# A nanobody against an ArnR1-like winged helix protein

The target was an ArnR1-like winged helix-turn-helix domain-containing protein from an unclassified Methanothrix; the sequence used may represent a single domain of it.

Target sequence: MPSRRSRDQLVCIILTICLGEGATKTKIIYDAGLNFNTVKSYLGLLIRKGLIEVVQGDLIRYKTTPKGEKALRCLKELEAIYS

Starting nanobody (VHH): QVKLEESGGGSVQTGGSLRLTCAASGRSSSTLNVGWFRQAPGKEREFVSGIMSRVGMRGYADSVKGRFTISRDNAKNTVDLQMNSLKPEDTAIYYCAATSPTKNPFTLERYDYWGQGTQVTVSS

Modelled complex:
């Protein structure tokens, strides 16, 4: 099992990729450098927690929500404390 | 257009410390995610440590956790690797590398820019 810190790293990566207009699953896999199953697992978690929303269109995109942006700010603050 | 220059390499005895510095220059270089990698003779290049520019999230290879610390100085536009409790196994050429702020800096792949490398030698 990945450590909590490794999990927070992957959460940060995926939330960052999905900022703004969002990203397709293919783009998330490519930019994160992670395998399909790992990305699928984290996307499921982030959607359940309300940090990412699914946007319907020509292609399905995953977009970081305002709650997800808040989570990124919290993670940044926590990282600064552990520095 | 982005240039990375490593400094701080050298020779130390087991248990010693070194601080490597990666100076970045060029357009938008302050926004890049940065990683440190190393390659010993006859071995594959391996990830050592990385830092996300946006969040400051840090990562370390298991072999260096607790001994190495990565840090970023925004004013100087540098990323440092403080290496403590050095072992002969840490002997390698250390490379600074940088990639897009959206790309994962905690893996070997997908780095767009690489420094020239700096030698670190740890003697018994």

No binding measurements enter this account, and every structure and outcome is a prediction. Residues are numbered sequentially along each chain, without an antibody numbering scheme.

The site was largely helical and drew on three stretches of the target: R5 to L19, Y30 to G33, and L72 to S83. It mixed nonpolar residues such as C12, I13 and A32 with charged ones such as D31, K76 and E79.

In the starting model, the binder's CDR2 loop gathered M52, V55 and M57 around target C12, while its R58 formed a salt bridge with target E79. From CDR3, N104 and F106 rested against target I13. Each step below tested a variant of the incumbent, the best design up to that point. All edits were in the binder.

## Step 1: N104Q

The CDR3 edit N104Q was expected to reduce affinity sharply. N104 had lain against target I13 and A32, with a main-chain hydrogen bond to the backbone of D31 and a further bond to the backbone of A32. Glutamine keeps the amide and adds only a methylene, yet the variant could not be placed reliably on the target. Side-chain length may matter here, and asparagine stayed.

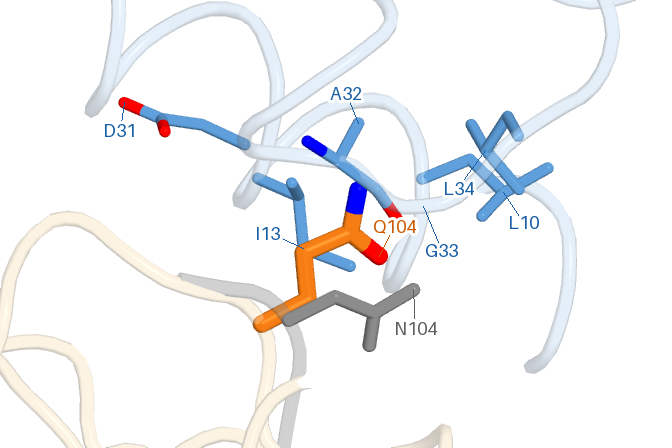
N104Q laid onto the earlier design's pose, with the old side chain gray, the new one orange and target residues, including I13, D31 and A32, blue. Each close-up shows one of several predicted models, with close polar atoms joined by dashes; the discussion ignores those that don't recur across predictions.

## Step 2: T102G

For T102G, also in CDR3, the predicted effect was strongly negative. Threonine had packed against target I17, whereas the glycine variant gave no dependable binding geometry. Glycine both removes a side chain and loosens the backbone, and either could have been responsible. The edit was dropped.

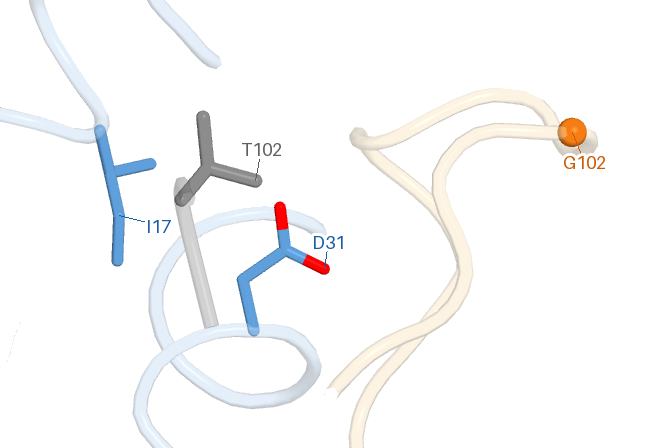
T102G superimposed on the earlier design's pose, beside target I17 and D31.

## Step 3: R110L

R110L in CDR3 was expected to enhance affinity, and the variant became the incumbent. Arginine had hydrogen-bonded to target Y30; leucine only grazed the target from Y30 to G33. A long, charged side chain is costly to immobilize and strip of water, so that bond may have been worth less than it cost.

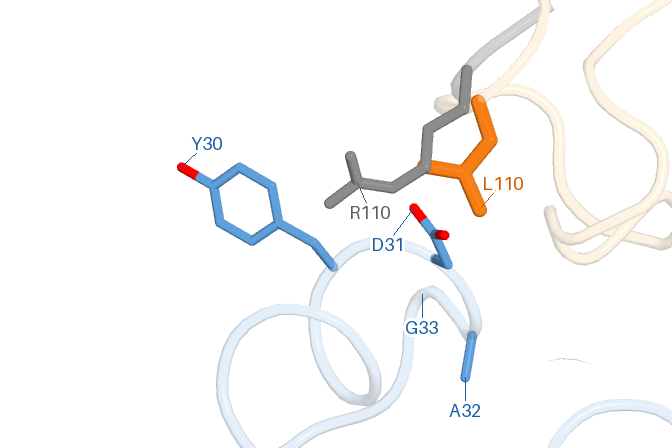
R110L beside target Y30, D31, A32 and G33.

## Step 4: P101G

The predicted effect of P101G was negative, and proline was retained. This CDR3 residue had only brushed target T16, and glycine made no lasting contact. Changes appeared in CDR2, however: M52 and V55 lost their packing against target C12, and V55 also left target L75, although M57 gained contact with target E79. Proline's rigid ring may have helped set the seating of the whole binder.

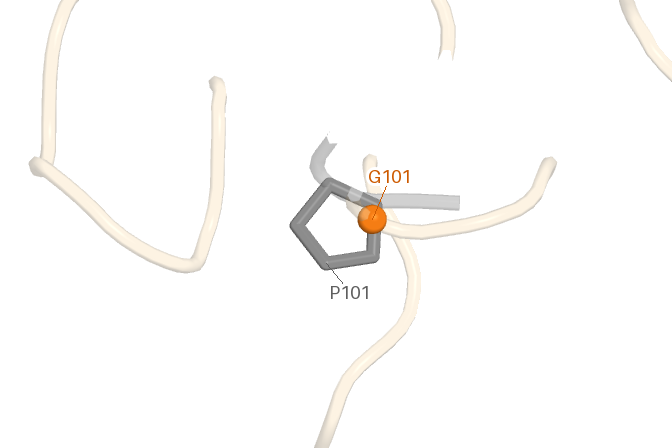
P101G, with no target residue near enough to be drawn.

## Step 5: L110Y

L110Y was expected to reduce affinity substantially and was discarded. Tyrosine engaged the target more than leucine had, packing against Y30 and G33 and hydrogen-bonding to the Y30 backbone. Elsewhere, binder R58 lost its backbone hydrogen bond with target E79, against which binder M57 now packed. Accommodating the ring may have shifted the binder unfavorably.

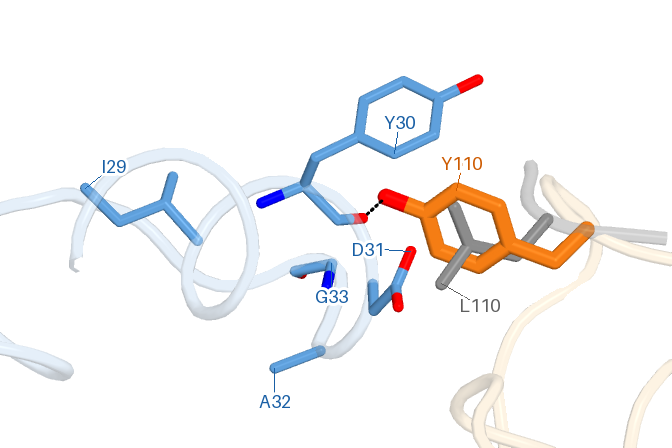
L110Y alongside the target stretch from I29 to G33.

## Step 6: T107V

With T107V in CDR3, the predicted effect was positive, and the edit was carried forward. Threonine had made no persistent contact, while valine lightly touched target A32 and G33. Binder M57 lost its packing against target D8. Valine replaces a hydroxyl with a methyl at nearly constant size, which plausibly suited a patch without polar side chains.

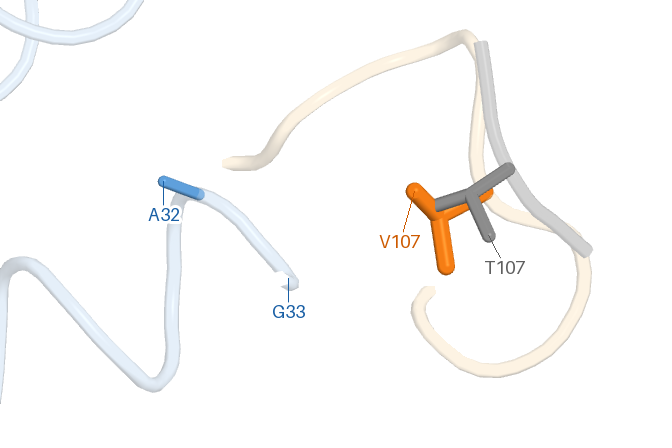
T107V next to target A32 and G33.

## Step 7: V34M and R54L

Together, V34M in CDR1 and R54L in CDR2 were expected to enhance affinity, and both entered the incumbent. Position 34 had no stable contact with the target before or after. R54 had packed against target L19, whereas leucine skimmed target T16, L19 and K76. Removing a positive charge near that lysine may have helped, as may altered packing within the nanobody, but neither edit was tested alone.

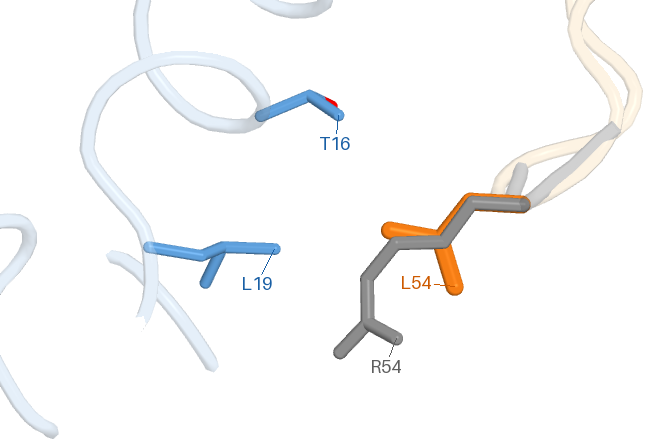
R54L with target T16 and L19.

## Step 8: R58N

A large negative effect was predicted for R58N in CDR2, so arginine remained. R58 had combined backbone hydrogen bonds to target R5, Q9 and E79 with its salt bridge to E79. Asparagine kept only the bond to Q9, and binder V55 also came away from target L75 and K76. The short, neutral amide apparently lacked the reach and charge to secure this part of the interface.

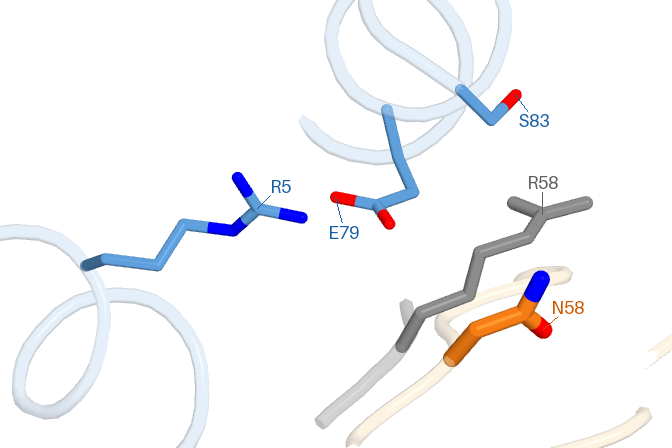
R58N among target R5, E79 and S83.

## Step 9: L110F

L110F was expected to reduce affinity markedly and was not kept. Phenylalanine pressed against target D31, A32 and G33, where leucine had made only glancing contact, and binder T102 lost its packing against target I17. Since tyrosine had also fared poorly, the bulky ring seemed a likelier cause than tyrosine's hydroxyl.

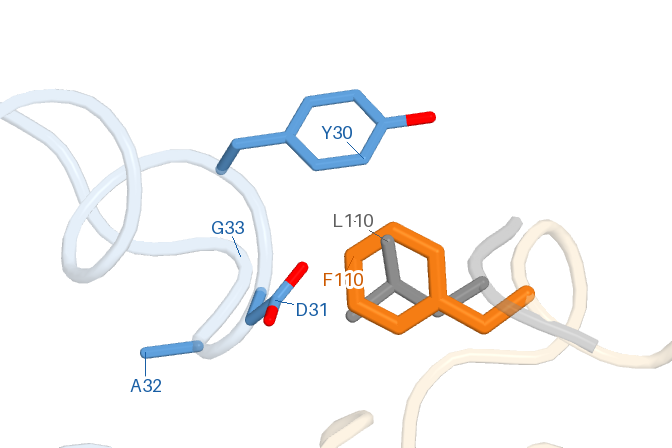
L110F beside target Y30, D31, A32 and G33.

## Step 10: N104Q

When N104Q was applied to the current incumbent, its predicted effect was again strongly negative, and it was set aside. This time the complex could be modelled, and glutamine reproduced asparagine's contacts with target I13, D31 and A32. The local contacts therefore did not explain the result. Binder R58 lost its backbone hydrogen bond with target E79 while binder M57 gained packing there, as in step 5, suggesting that the longer side chain fitted at a cost elsewhere.

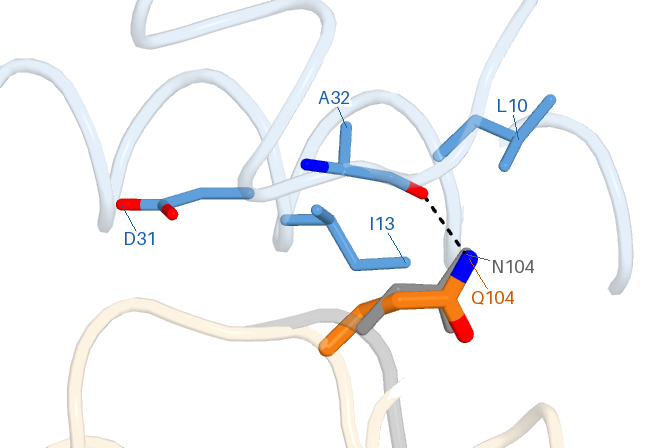
N104Q with target L10, I13, D31 and A32.

## Step 11: V55W

The CDR2 edit V55W was expected to enhance affinity and gave a new incumbent. Valine had contacted target C12, L75 and K76. Tryptophan kept C12 and K76, exchanged L75 for L72 and R73, and added a hydrogen bond to target T16. The indole probably suited this spot because its broad face could span two helical stretches while its NH served as a donor.

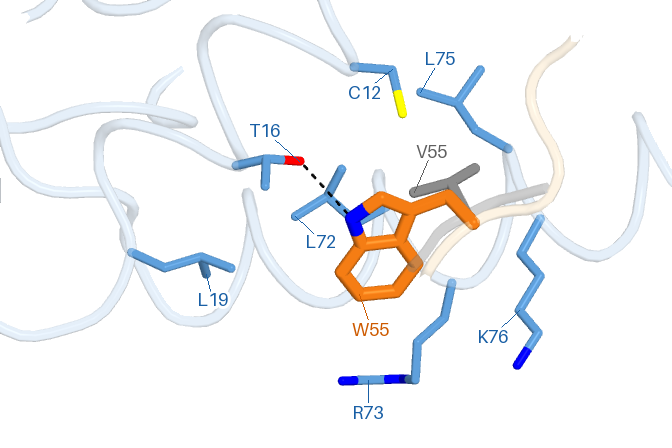
V55W among target C12, T16, L72, R73, L75 and K76.

## Step 12: P101Q and L110F

The joint predicted effect of P101Q and L110F was negative and large, and neither was adopted. Glutamine, like proline, scarcely met target T16. Phenylalanine again lay against target D31, A32 and G33, while binder T102 lost a hydrogen bond to D31 that it made in the incumbent. L110F had already been unfavorable alone, so the contribution of P101Q remained unclear.

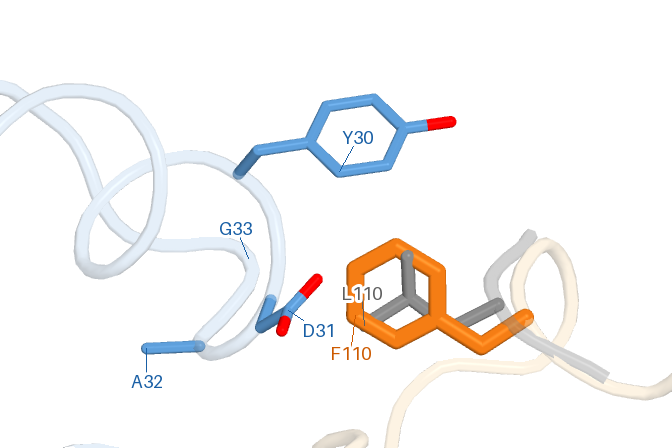
The L110F edit of this pair, with target Y30 to G33.

## Step 13: W55Y

W55Y was expected to reduce affinity greatly, leaving tryptophan in place. Tyrosine preserved packing against target C12, L72 and K76 and picked up L19, but lost R73 and the hydrogen bond to T16. Nearby, binder M57 lost a contact with target D8 that the incumbent had regained, and binder R58 lost its backbone bond to target R5. An aromatic ring alone seemed insufficient; the indole's shape and the placement of its donor probably mattered.

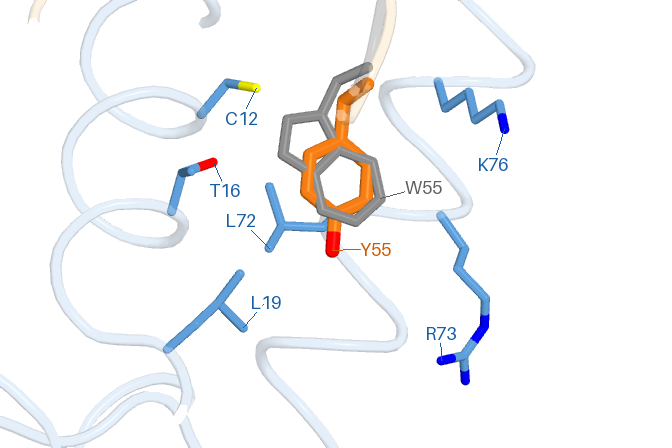
W55Y among target C12, T16, L19, L72, R73 and K76.

## Step 14: F106Q

For F106Q in CDR3, the predicted effect was heavily negative, and the edit was rejected. Phenylalanine had rested on target Q9 and I13, and with glutamine no trustworthy arrangement of the complex emerged. A flexible, polar amide was presumably a poor substitute for a ring covering the nonpolar isoleucine.

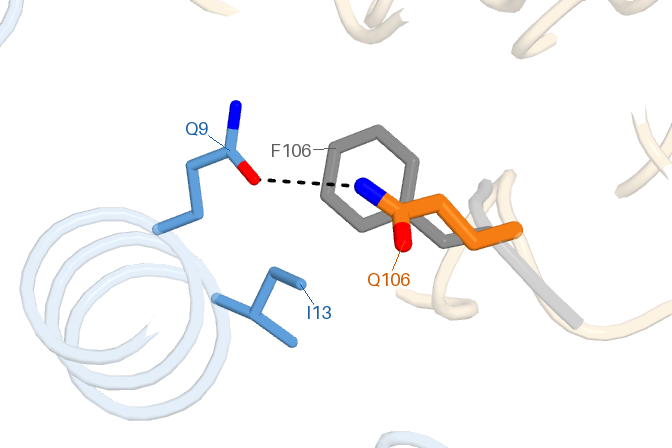
F106Q beside target Q9 and I13.

## Step 15: L110F

Tried alone on the incumbent carrying W55, L110F was expected to reduce affinity, though less severely than before. The ring once more replaced leucine's light touch with packing against target D31, A32 and G33. No contact was lost elsewhere, so the contacts left the penalty unexplained. Leucine stayed.

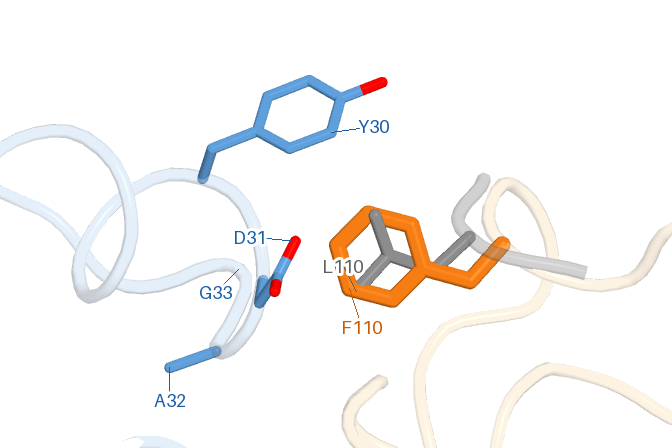
L110F with the target segment from Y30 to G33.

## Step 16: K103N

K103N in CDR3 had a strongly negative predicted effect, and the incumbent stood. Lysine had lain against target D31, whereas the asparagine variant could not be positioned with confidence. Lysine's length and its positive charge near an acidic residue may both have contributed, although the modelled contact was packing rather than a salt bridge.

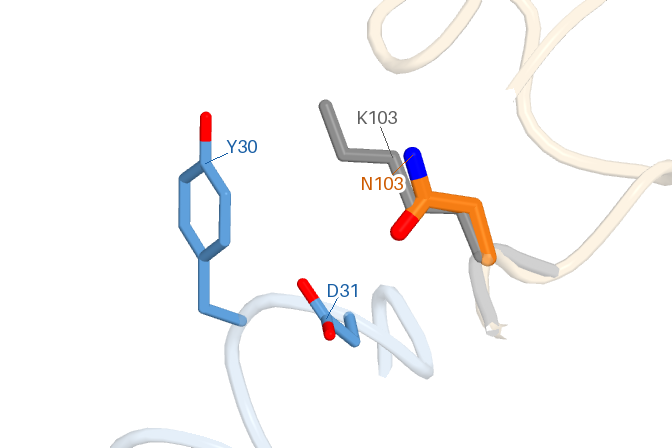
K103N overlaid on the earlier design's pose, near target Y30 and D31.

## The final design

The best design overall was the incumbent from step 11, carrying V34M, R54L, V55W, T107V and R110L. Its interface was modelled with confidence, and the edits together were expected to enhance affinity greatly over the start.

Final sequence: QVKLEESGGGSVQTGGSLRLTCAASGRSSSTLNMGWFRQAPGKEREFVSGIMSLWGMRGYADSVKGRFTISRDNAKNTVDLQMNSLKPEDTAIYYCAATSPTKNPFVLELYDYWGQGTQVTVSS

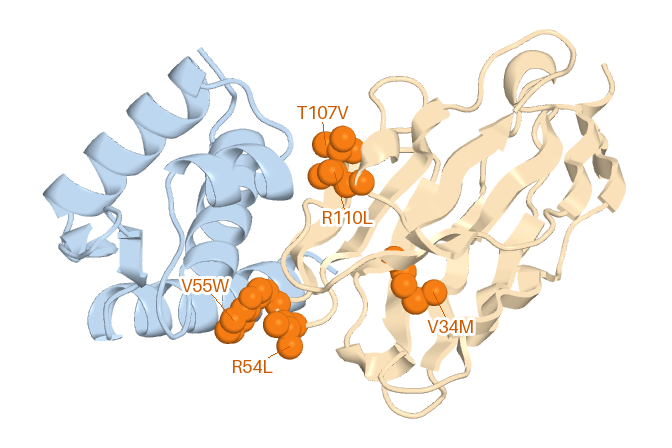
The whole final complex, with the target pale blue, the binder pale orange and side chains that differ from the start as orange spheres.

## What the target wanted from a binder

In CDR2, the predictions favored tryptophan at 55, spanning target C12 and the L72 to K76 stretch while hydrogen-bonding to T16, and arginine at 58, paired with target E79. Binder M52 and M57 completed the packing around target C12, but were never varied.

In CDR3, they favored the short amide of N104 along the target backbone at D31 and A32, the ring of F106 over target Q9 and I13, and T102 and K103 beside target D31. At the margin, modest aliphatic side chains were preferred: valine at 107 and leucine at 110. Binder M34 and L54 were supported only as a pair.

The predictions argued against glycine at 101 or 102, asparagine at 58 or 103, glutamine at 104 or 106, tyrosine in place of W55, and phenylalanine or tyrosine at 110. Added contact was no guarantee of higher predicted affinity: tryptophan was rewarded at 55, while at 110 a lightly touching leucine outranked rings that packed more closely.